# A nanobody against the flagellar protein FlgD

The target is FlgD from Pannonibacter, a protein that helps assemble the hook of the bacterial flagellum. The sequence used may cover only one domain.

Target sequence: MSANVASVISSSGLGYLGQTVEAYGNTNTLTDGSATWGYTLDQSAESVTISIYDESGTKVWSGEGGTEAGSHSFTWDGTTTSGTQLEDGGVYTISISATDSSGSEIDGTTTVKGTVTGVDTSGTSSVLKIGGASVLVSNVISIG

The site is a surface of beta strands and adjoining loops, with many small polar side chains and a scattering of aromatic and charged ones. The binder is a 112-residue nanobody, and both chains are numbered sequentially rather than by an antibody scheme.

Starting nanobody: EVQLVESGGGLVQAGGSLRLSCVASGITVGTSQLAWYRQPPGNERDWVATIANKGIEYADSVKGRFTVSRDNAKNTLYLQMNSLEPEDTATYYCWDYRRAIWGQGTLVTVSS

Computed backbone of the complex, before any changes:
């Protein structure tokens, strides 16, 4: 009885509520003074620039990132490049620009990491809310 | 040189549909992080949707009504807009995150 109910809850995404997840995605929420993304480079880069954009498309922060092939983690402290602290609850999009020594772009993927604060089951696929940001349950790659 | 050129805007009645195109040069649409934004008259730009290697994210206000797709052979990003409402009236822009490049925009007017 309870295993069947738990299975239904897990399929709908309700089991994620309160859990910290990592999922494919570009958009995260500034929570408790930080927002965390991952990025993966298909090959080593000569240069990596990390940019953070607000919901109006304004770049609020930019800096250099790690260049080795493979996975990287980046935690943003919610400050603009000029040093202004932005408020929790804002929704931000990461962009990774990685280039090799010839200036050619290097492919990669991004993830978001955050605690699930809500689940929307109204559509055909469940959506996890990470504050104001959303990820599909099907895009989750790890819990905890 | 990177350029993004939007087209497909126009006047449409509420409940109608439009498909916007963003033709790119100087970048590869199939591997780029691209977005649609819109600017309602007299307001700031609002995010609509982002497409990247592993998926598409939508703003809540358009989810279920708008669909992003791309045609790698034509190097073109699309925005299919269904069930349009007067509140969708805006100039729609294509955006390339890596190079911080906007297109010129295409105006969509939804009449009641």
């Amino acid at each position: 009885m309870s295993a069947n109910v738990a299975s239904v809850i897990s399929s709908s995404g309700l089991g994620y509520l309160g859990q910290t997840v990592e999922a494919y995605g570009n958009t995260n929420t500034l929570t408790d003074g930080s927002a965390t993304w991952g990025y993966t480079l298909d090959q080593s880069a000569e240069s990596v620039t990390i940019s953070i954009y607000d919901e109006s498309g304004t770049k609020v922060w930019s800096g250099e990132g790690g260049t080795e092939a493979g996975s990287h983690s980046f935690t943003w402290d919610g400050t603009t490049t000029s040093g202004t602290q932005l408020e929790d609850g804002g929704v931000y999009t990461i962009s990774i620009s990685a280039t090799d020594s010839s200036g050619s772009e290097i492919d990669g993927t991004t993830t978001v990491k955050g605690t699930v604060t809500g689940v929307d089951t109204s559509g055909t696929s469940s959506v996890l809310k990470i504050g104001g940001a959303s990820v599909l349950v099907s895009n989750v790659i790890s819990i905890g | 040189e990177v350029q993004l050129v939007e087209s497909g805007g126009g006047l449409v009645q509420a409940g109608g549909s439009l498909r916007l195109s963003c033709v790119a040069s100087g970048i590869t649409v199939g591997t780029s992080q691209l977005a649609w934004y819109r600017q309602p008259p007299g307001n700031e730009r609002d995010w609509v949707a982002t497409i990247a290697n592993k998926g598409i994210e939508y703003a809540d206000s358009v989810k279920g009504r708008f669909t992003v797709s791309r045609d790698n052979a034509k190097n073109t990003l699309y925005l299919q807009m269904n069930s349009l409402e007067p509140e969708d009236t805006a100039t729609y822009y294509c955006w390339d995150y890596r190079r911080a490049i906007w297109g010129q925009g295409t105006l969509v007017t939804v009449s009641s």

All structures and outcomes here come from computation, not from experiment. Each round changes the running best and is compared with it.

## Round 1

K to R at position 54, in CDR2, is computed to be unfavorable. The lysine lies against target Y24 and T109, whereas the arginine variant has no reliably modelled pose. The charge is the same, so the broader tip of arginine may be the difficulty. K54 stays.

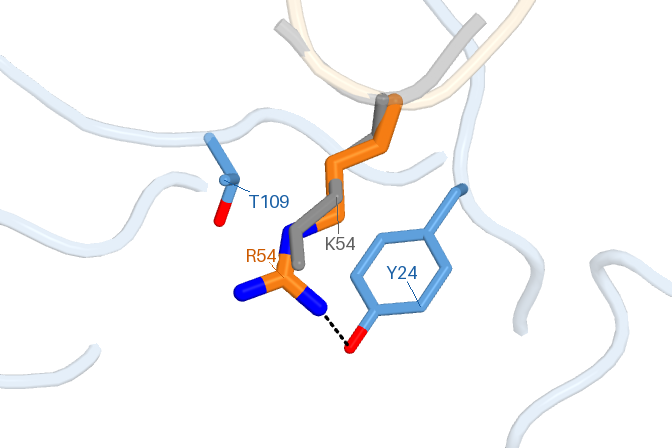
K to R at position 54 near target Y24 and T109, with the old side chain in gray, the new one in orange and target residues in blue. The close-ups each come from a single predicted structure, whose polar contacts are dashed; the discussion ignores those that don't recur across predictions.

## Round 2

N to R at position 53, in CDR2, ranks far higher. The asparagine hydrogen-bonds to the backbone of target G108. The arginine instead rests against target T109 and forms a salt bridge with target D42. The gain could come from these contacts or from removing the asparagine. This variant becomes the running best.

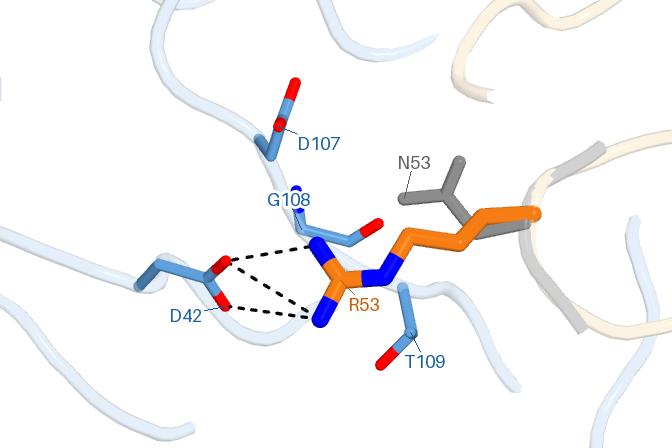
N to R at position 53, with target D42, D107, G108 and T109.

## Round 3

Q to E at position 33, in CDR1, is predicted to be strongly deleterious. The glutamine touches target N26 and S95 and hydrogen-bonds to S95 and the I94 backbone. With glutamate, the complex cannot be modelled with confidence. Trading a hydrogen-bond donor for a negative charge may be costly in these surroundings, and the change is dropped.

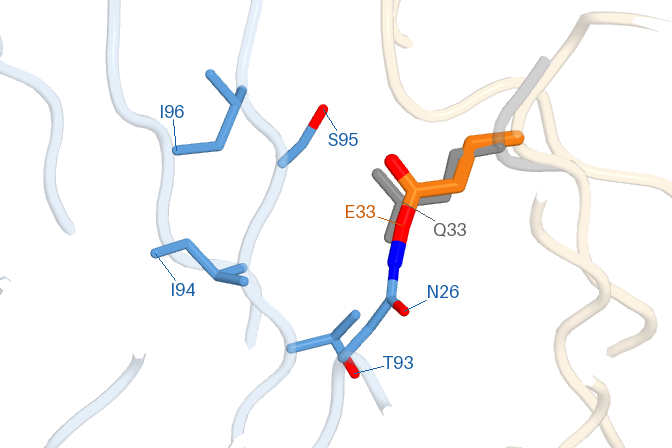
Q to E at position 33, with target N26, I94, S95 and I96.

## Round 4

E to T at position 57, in CDR2, ranks far lower. The glutamate lies along target G25, N26 and T27, hydrogen-bonding to the T27 side chain and the backbone of N26 and T27. The threonine variant finds no dependable pose, perhaps because nothing in this design makes up for those bonds. E57 is retained.

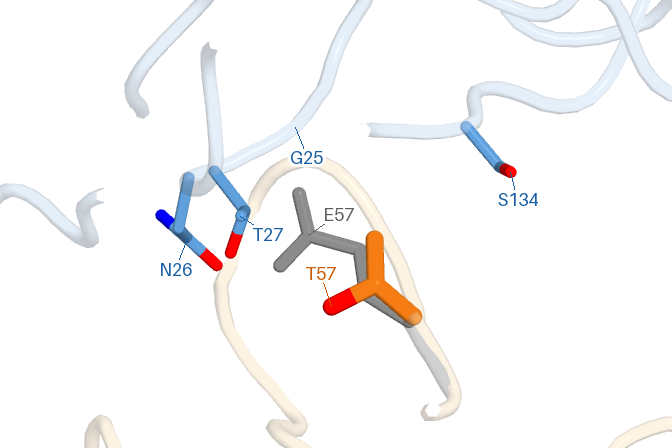
E to T at position 57, overlaid on the earlier pose, with target G25, N26, T27 and S134.

## Round 5

This round combines A to G at position 52, R to F at 53, Y to N at 97 and R to L at 99. The set is computed to be highly unfavorable and is discarded. It removes the arginines that pair with target D42 and E105, along with the ring that meets target Y53, T93 and S95. No clear pose emerges, and the blame cannot be assigned to one change.

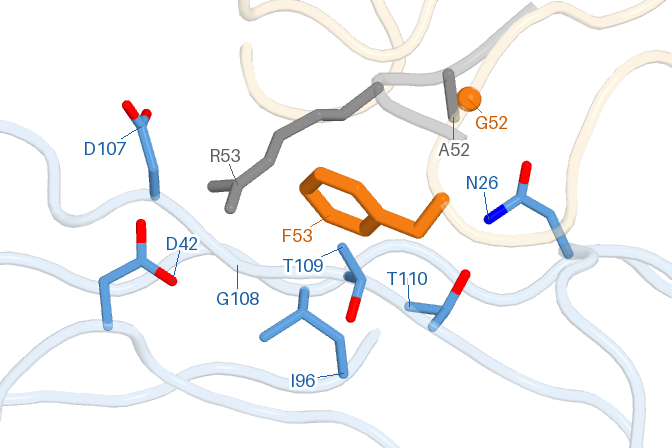
R to F at position 53 and A to G at 52, overlaid on the earlier pose, with target N26, D42, G108 and T109.

## Round 6

A to V at position 52, in CDR2, is predicted to be strongly deleterious. The alanine only grazes target N26, and the valine variant has no trustworthy pose. A light contact does not necessarily mean spare room, and a branched side chain may not fit the loop as it sits here. Alanine stays.

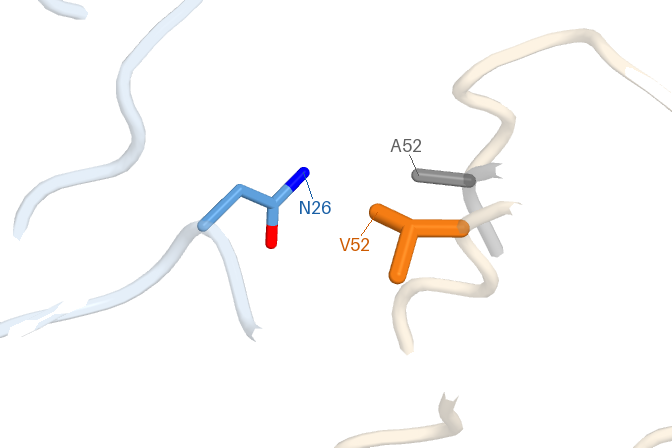
A to V at position 52, with target N26.

## Round 7

With A to L at position 52, the design ranks far lower. Leucine puts a still larger group where alanine brushes target N26, and the placement of the nanobody is again uncertain. Crowding is a plausible cause, and the running best is unchanged.

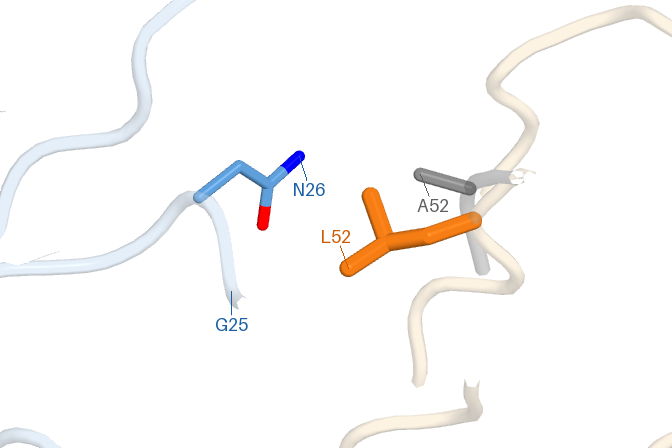
A to L at position 52, with target G25 and N26.

## Round 8

Q to F at position 33 is computed to be very unfavorable. Phenylalanine cannot reproduce the glutamine's hydrogen bonds to target S95 and the I94 backbone, and no convincing complex results. The spot probably calls for a polar side chain, so Q33 remains.

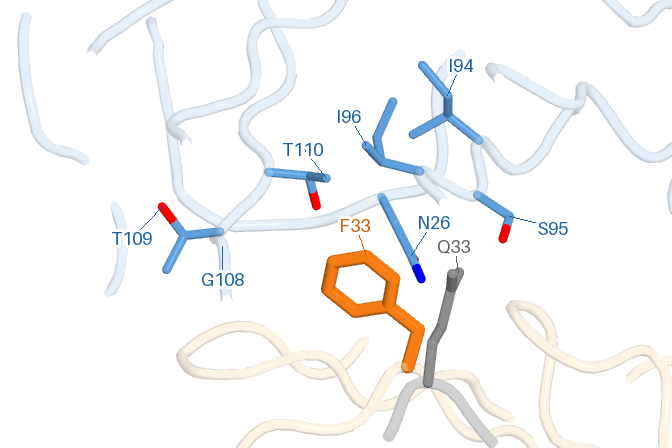
Q to F at position 33, with target N26, I94, S95 and I96.

## Round 9

T to Y at position 50, in CDR2, ranks far lower. The threonine makes only glancing contact with target N26, and the tyrosine variant cannot be placed reliably. The ring may be too bulky for the space, and the change is not kept.

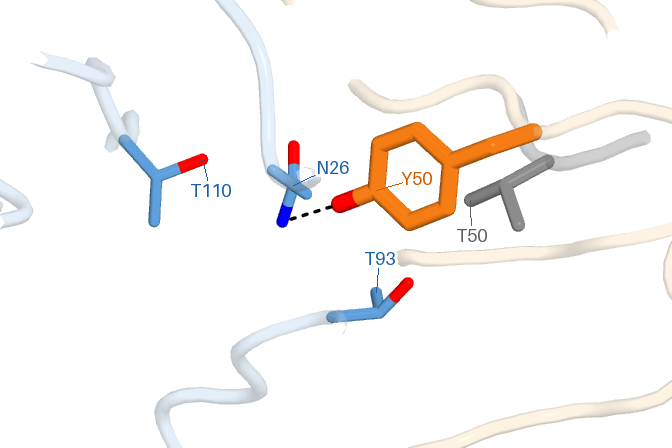
T to Y at position 50, with target N26, T93 and T110.

## Round 10

The changes are Q to Y at position 33, A to N at 52, Y to L at 97 and R to Y at 99. Together they are predicted to be strongly deleterious and are set aside. They replace the side chains that hydrogen-bond to target S95, lie against target Y53 and pair with target E105. The pose is unresolved, and the individual effects cannot be separated.

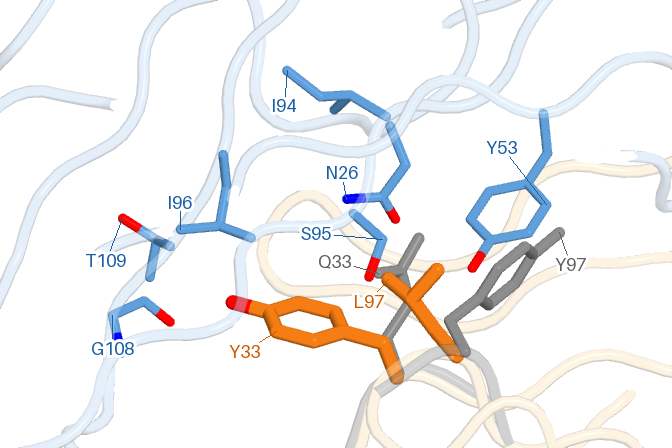
Q to Y at position 33 and Y to L at 97, overlaid on the earlier pose, with target N26, Y53, I94 and S95.

## Round 11

A to E at position 100, in CDR3, is computed to be highly favorable. The alanine has no consistent contact with the target. The glutamate leans on target Y53, hydrogen-bonds to it and forms a salt bridge with target K59. Its length and charge appear to suit a tyrosine hydroxyl and a lysine lying close together. The running best now carries R53 and E100.

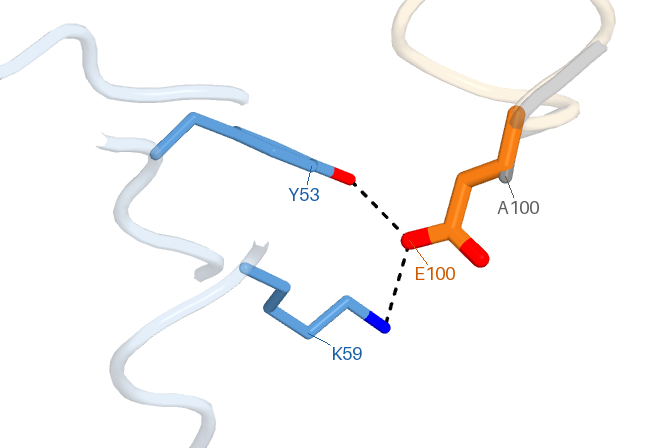
A to E at position 100, with target Y53 and K59.

## Round 12

Here A goes to N at position 52, R to Y at 53, R to A at 99 and E to D at 100. The variant ranks far lower and is dropped. It loses the arginines facing target D42 and E105 and shortens the acid that reaches target Y53 and K59. Any of the four changes could account for the lack of a credible pose.

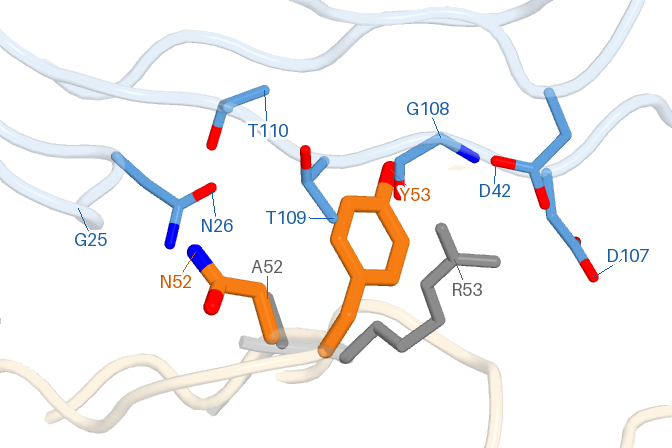
R to Y at position 53 and A to N at 52, overlaid on the earlier pose, with target N26, D42, G108 and T109.

## Round 13

A to V at position 52, now with E100 present, is computed to be unfavorable. This time there is a pose, but valine skims target N26 just as alanine does, and binder R98 loses a hydrogen bond to the backbone of target I106. The added bulk seems to gain nothing here, so it is not carried forward.

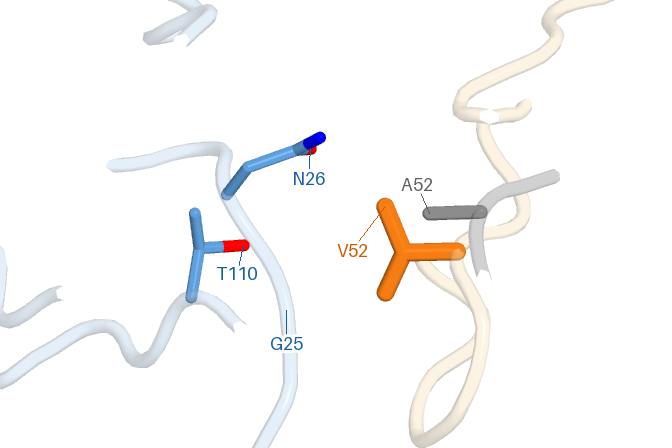
A to V at position 52, with target G25, N26 and T110.

## Round 14

This round brings together S to A at position 32, Q to E at 33, A to V at 52 and E to T at 57. The combination is predicted to be beneficial and becomes the running best.

Position 32 has no lasting target contact before or after. Binder E33 keeps the hydrogen bond to target S95, gives up the one to N26 and switches its backbone partner from I94 to I96. Binder V52 now sits against target G25 and N26, while T57 gives up the glutamate's hydrogen bonds and rests on target T27 and A133. Elsewhere, binder T31 gains contact with target D107, and binder W47 with target V91 and A133. Binder Y97 and R98 lose some packing.

Three of these changes ranked lower when tried alone on earlier designs. Shortening residue 57 may let valine settle against the target loop, but no single change can be credited.

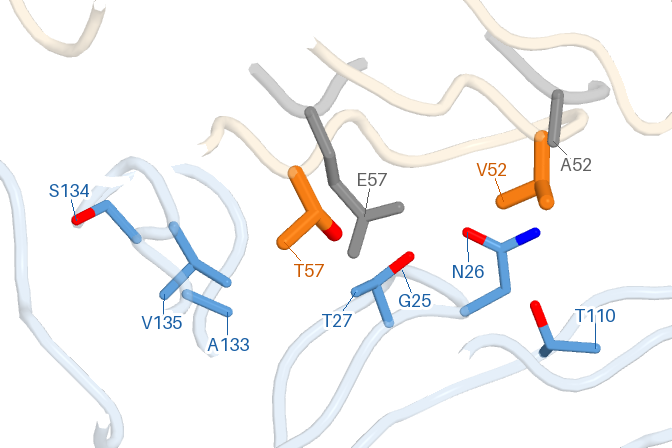
E to T at position 57 and A to V at 52, with target G25, N26, T27 and A133.

## Round 15

The changes are I to L at position 56, Y to T at 58, A to G at 59 and R to F at 98. The set is computed to be strongly unfavorable and is rejected.

Binder residues 56 and 59 still touch the target only lightly, and 58 keeps its backbone hydrogen bond with target S134. F98 lies against target S97 and E105 but lacks the arginine's bond to the I96 backbone. Binder E33 also loses its bond to that backbone, and T50 its bond to target N26. Like charges draw close, binder D46 to target E55 and binder K63 to target K129. The cost may be spread over several of these shifts.

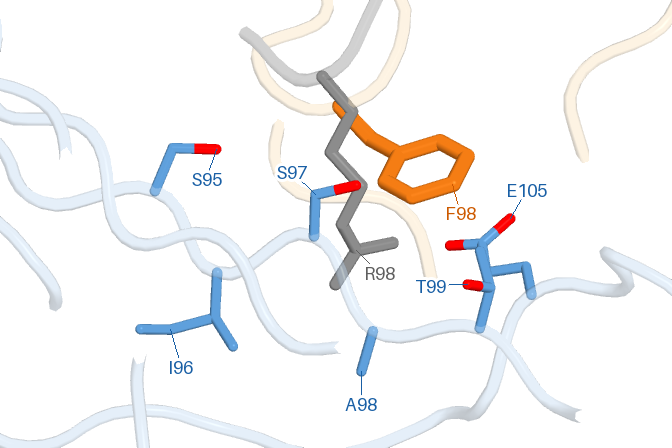
R to F at position 98, with target I96, S97 and E105.

## Round 16

R to V at position 53 is predicted to be neutral. The arginine pairs with target D42, touches G108 and hydrogen-bonds to T109, whereas valine only brushes the last two. Binder T31 also loses contact with target D107. The contacts do not explain the tie, which suggests the salt bridge is dispensable in this design. The running best keeps R53.

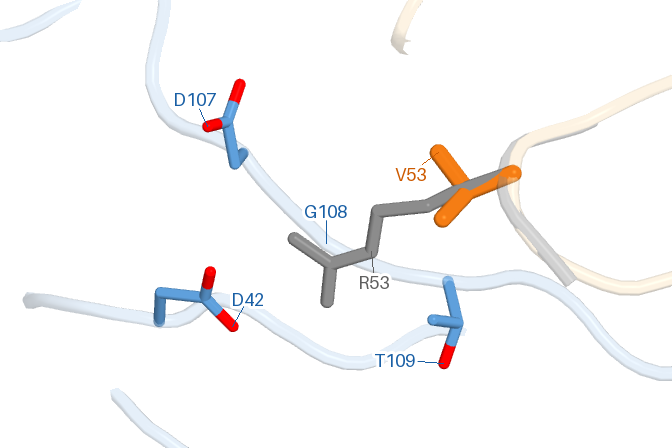
R to V at position 53, with target D42, G108 and T109.

## Round 17

G to I at position 55, in CDR2, ranks far lower. Isoleucine presses on target Y24 and N139, which glycine hardly meets. However, binder T31 loses target D107, E33 loses its bond to the target I96 backbone, and W47 loses target A133. The side chain may shift the nanobody or strain a turn that suits glycine, so G55 stays.

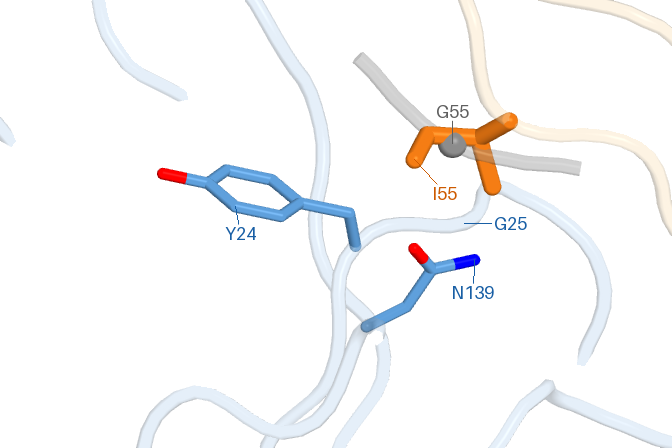
G to I at position 55, with target Y24, G25 and N139.

## Round 18

E to L at position 33 is predicted to be strongly deleterious and is not kept. Leucine contacts target N26 and S95 but cannot hydrogen-bond to S95 or the I96 backbone. Binder T31, T50 and V52 each lose a contact too. New polar links from binder R53, K54 and Y97 apparently do not compensate. As with phenylalanine, a nonpolar group seems a poor match here.

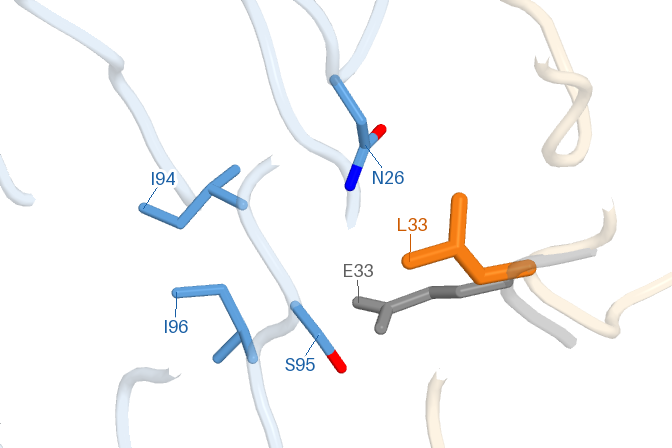
E to L at position 33, with target N26, S95 and I96.

## The final design

The overall best is the round 14 design, which differs from the start by A32, E33, V52, R53, T57 and E100. It ranks far higher than the starting nanobody, and its interface is predicted with confidence.

Final nanobody: EVQLVESGGGLVQAGGSLRLSCVASGITVGTAELAWYRQPPGNERDWVATIVRKGITYADSVKGRFTVSRDNAKNTLYLQMNSLEPEDTATYYCWDYRREIWGQGTLVTVSS

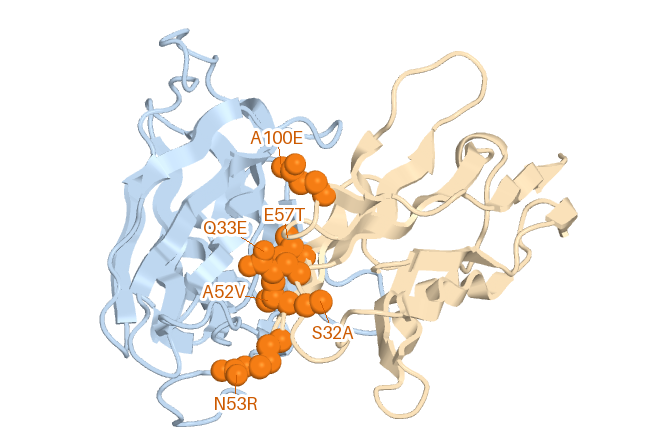
The final complex, with the target in pale blue, the binder in pale orange and the side chains that differ from the start as orange spheres.

## What the predictions favor

In CDR3, the predictions favor glutamate at binder position 100, within reach of target Y53 and K59. Binder W95 and Y97 provide aromatic packing on that same tyrosine, R98 bonds to the target I96 backbone and R99 pairs with target E105. The framework adds W47 and Y37 around the target's E55 loop and D60 opposite target K129. Apart from position 100, none of these is tested alone.

Binder position 33 needs a polar side chain that hydrogen-bonds to target S95 and the nearby backbone. Glutamine serves in the earlier designs, and glutamate is favored only alongside A32, V52 and T57. The valine and threonine likewise rank higher only within that group.

In CDR2, the predictions favor small residues near target Y24 to N26, namely threonine at 50 and glycine at 55, with lysine preferred to arginine at 54. Position 53 does much better with arginine than asparagine, though valine matches arginine in the final background.

The things to avoid are nonpolar side chains at 33, added bulk at 50 or 55, leucine at 52, and lone substitutions at 52 or 57 that leave their neighbors unadjusted.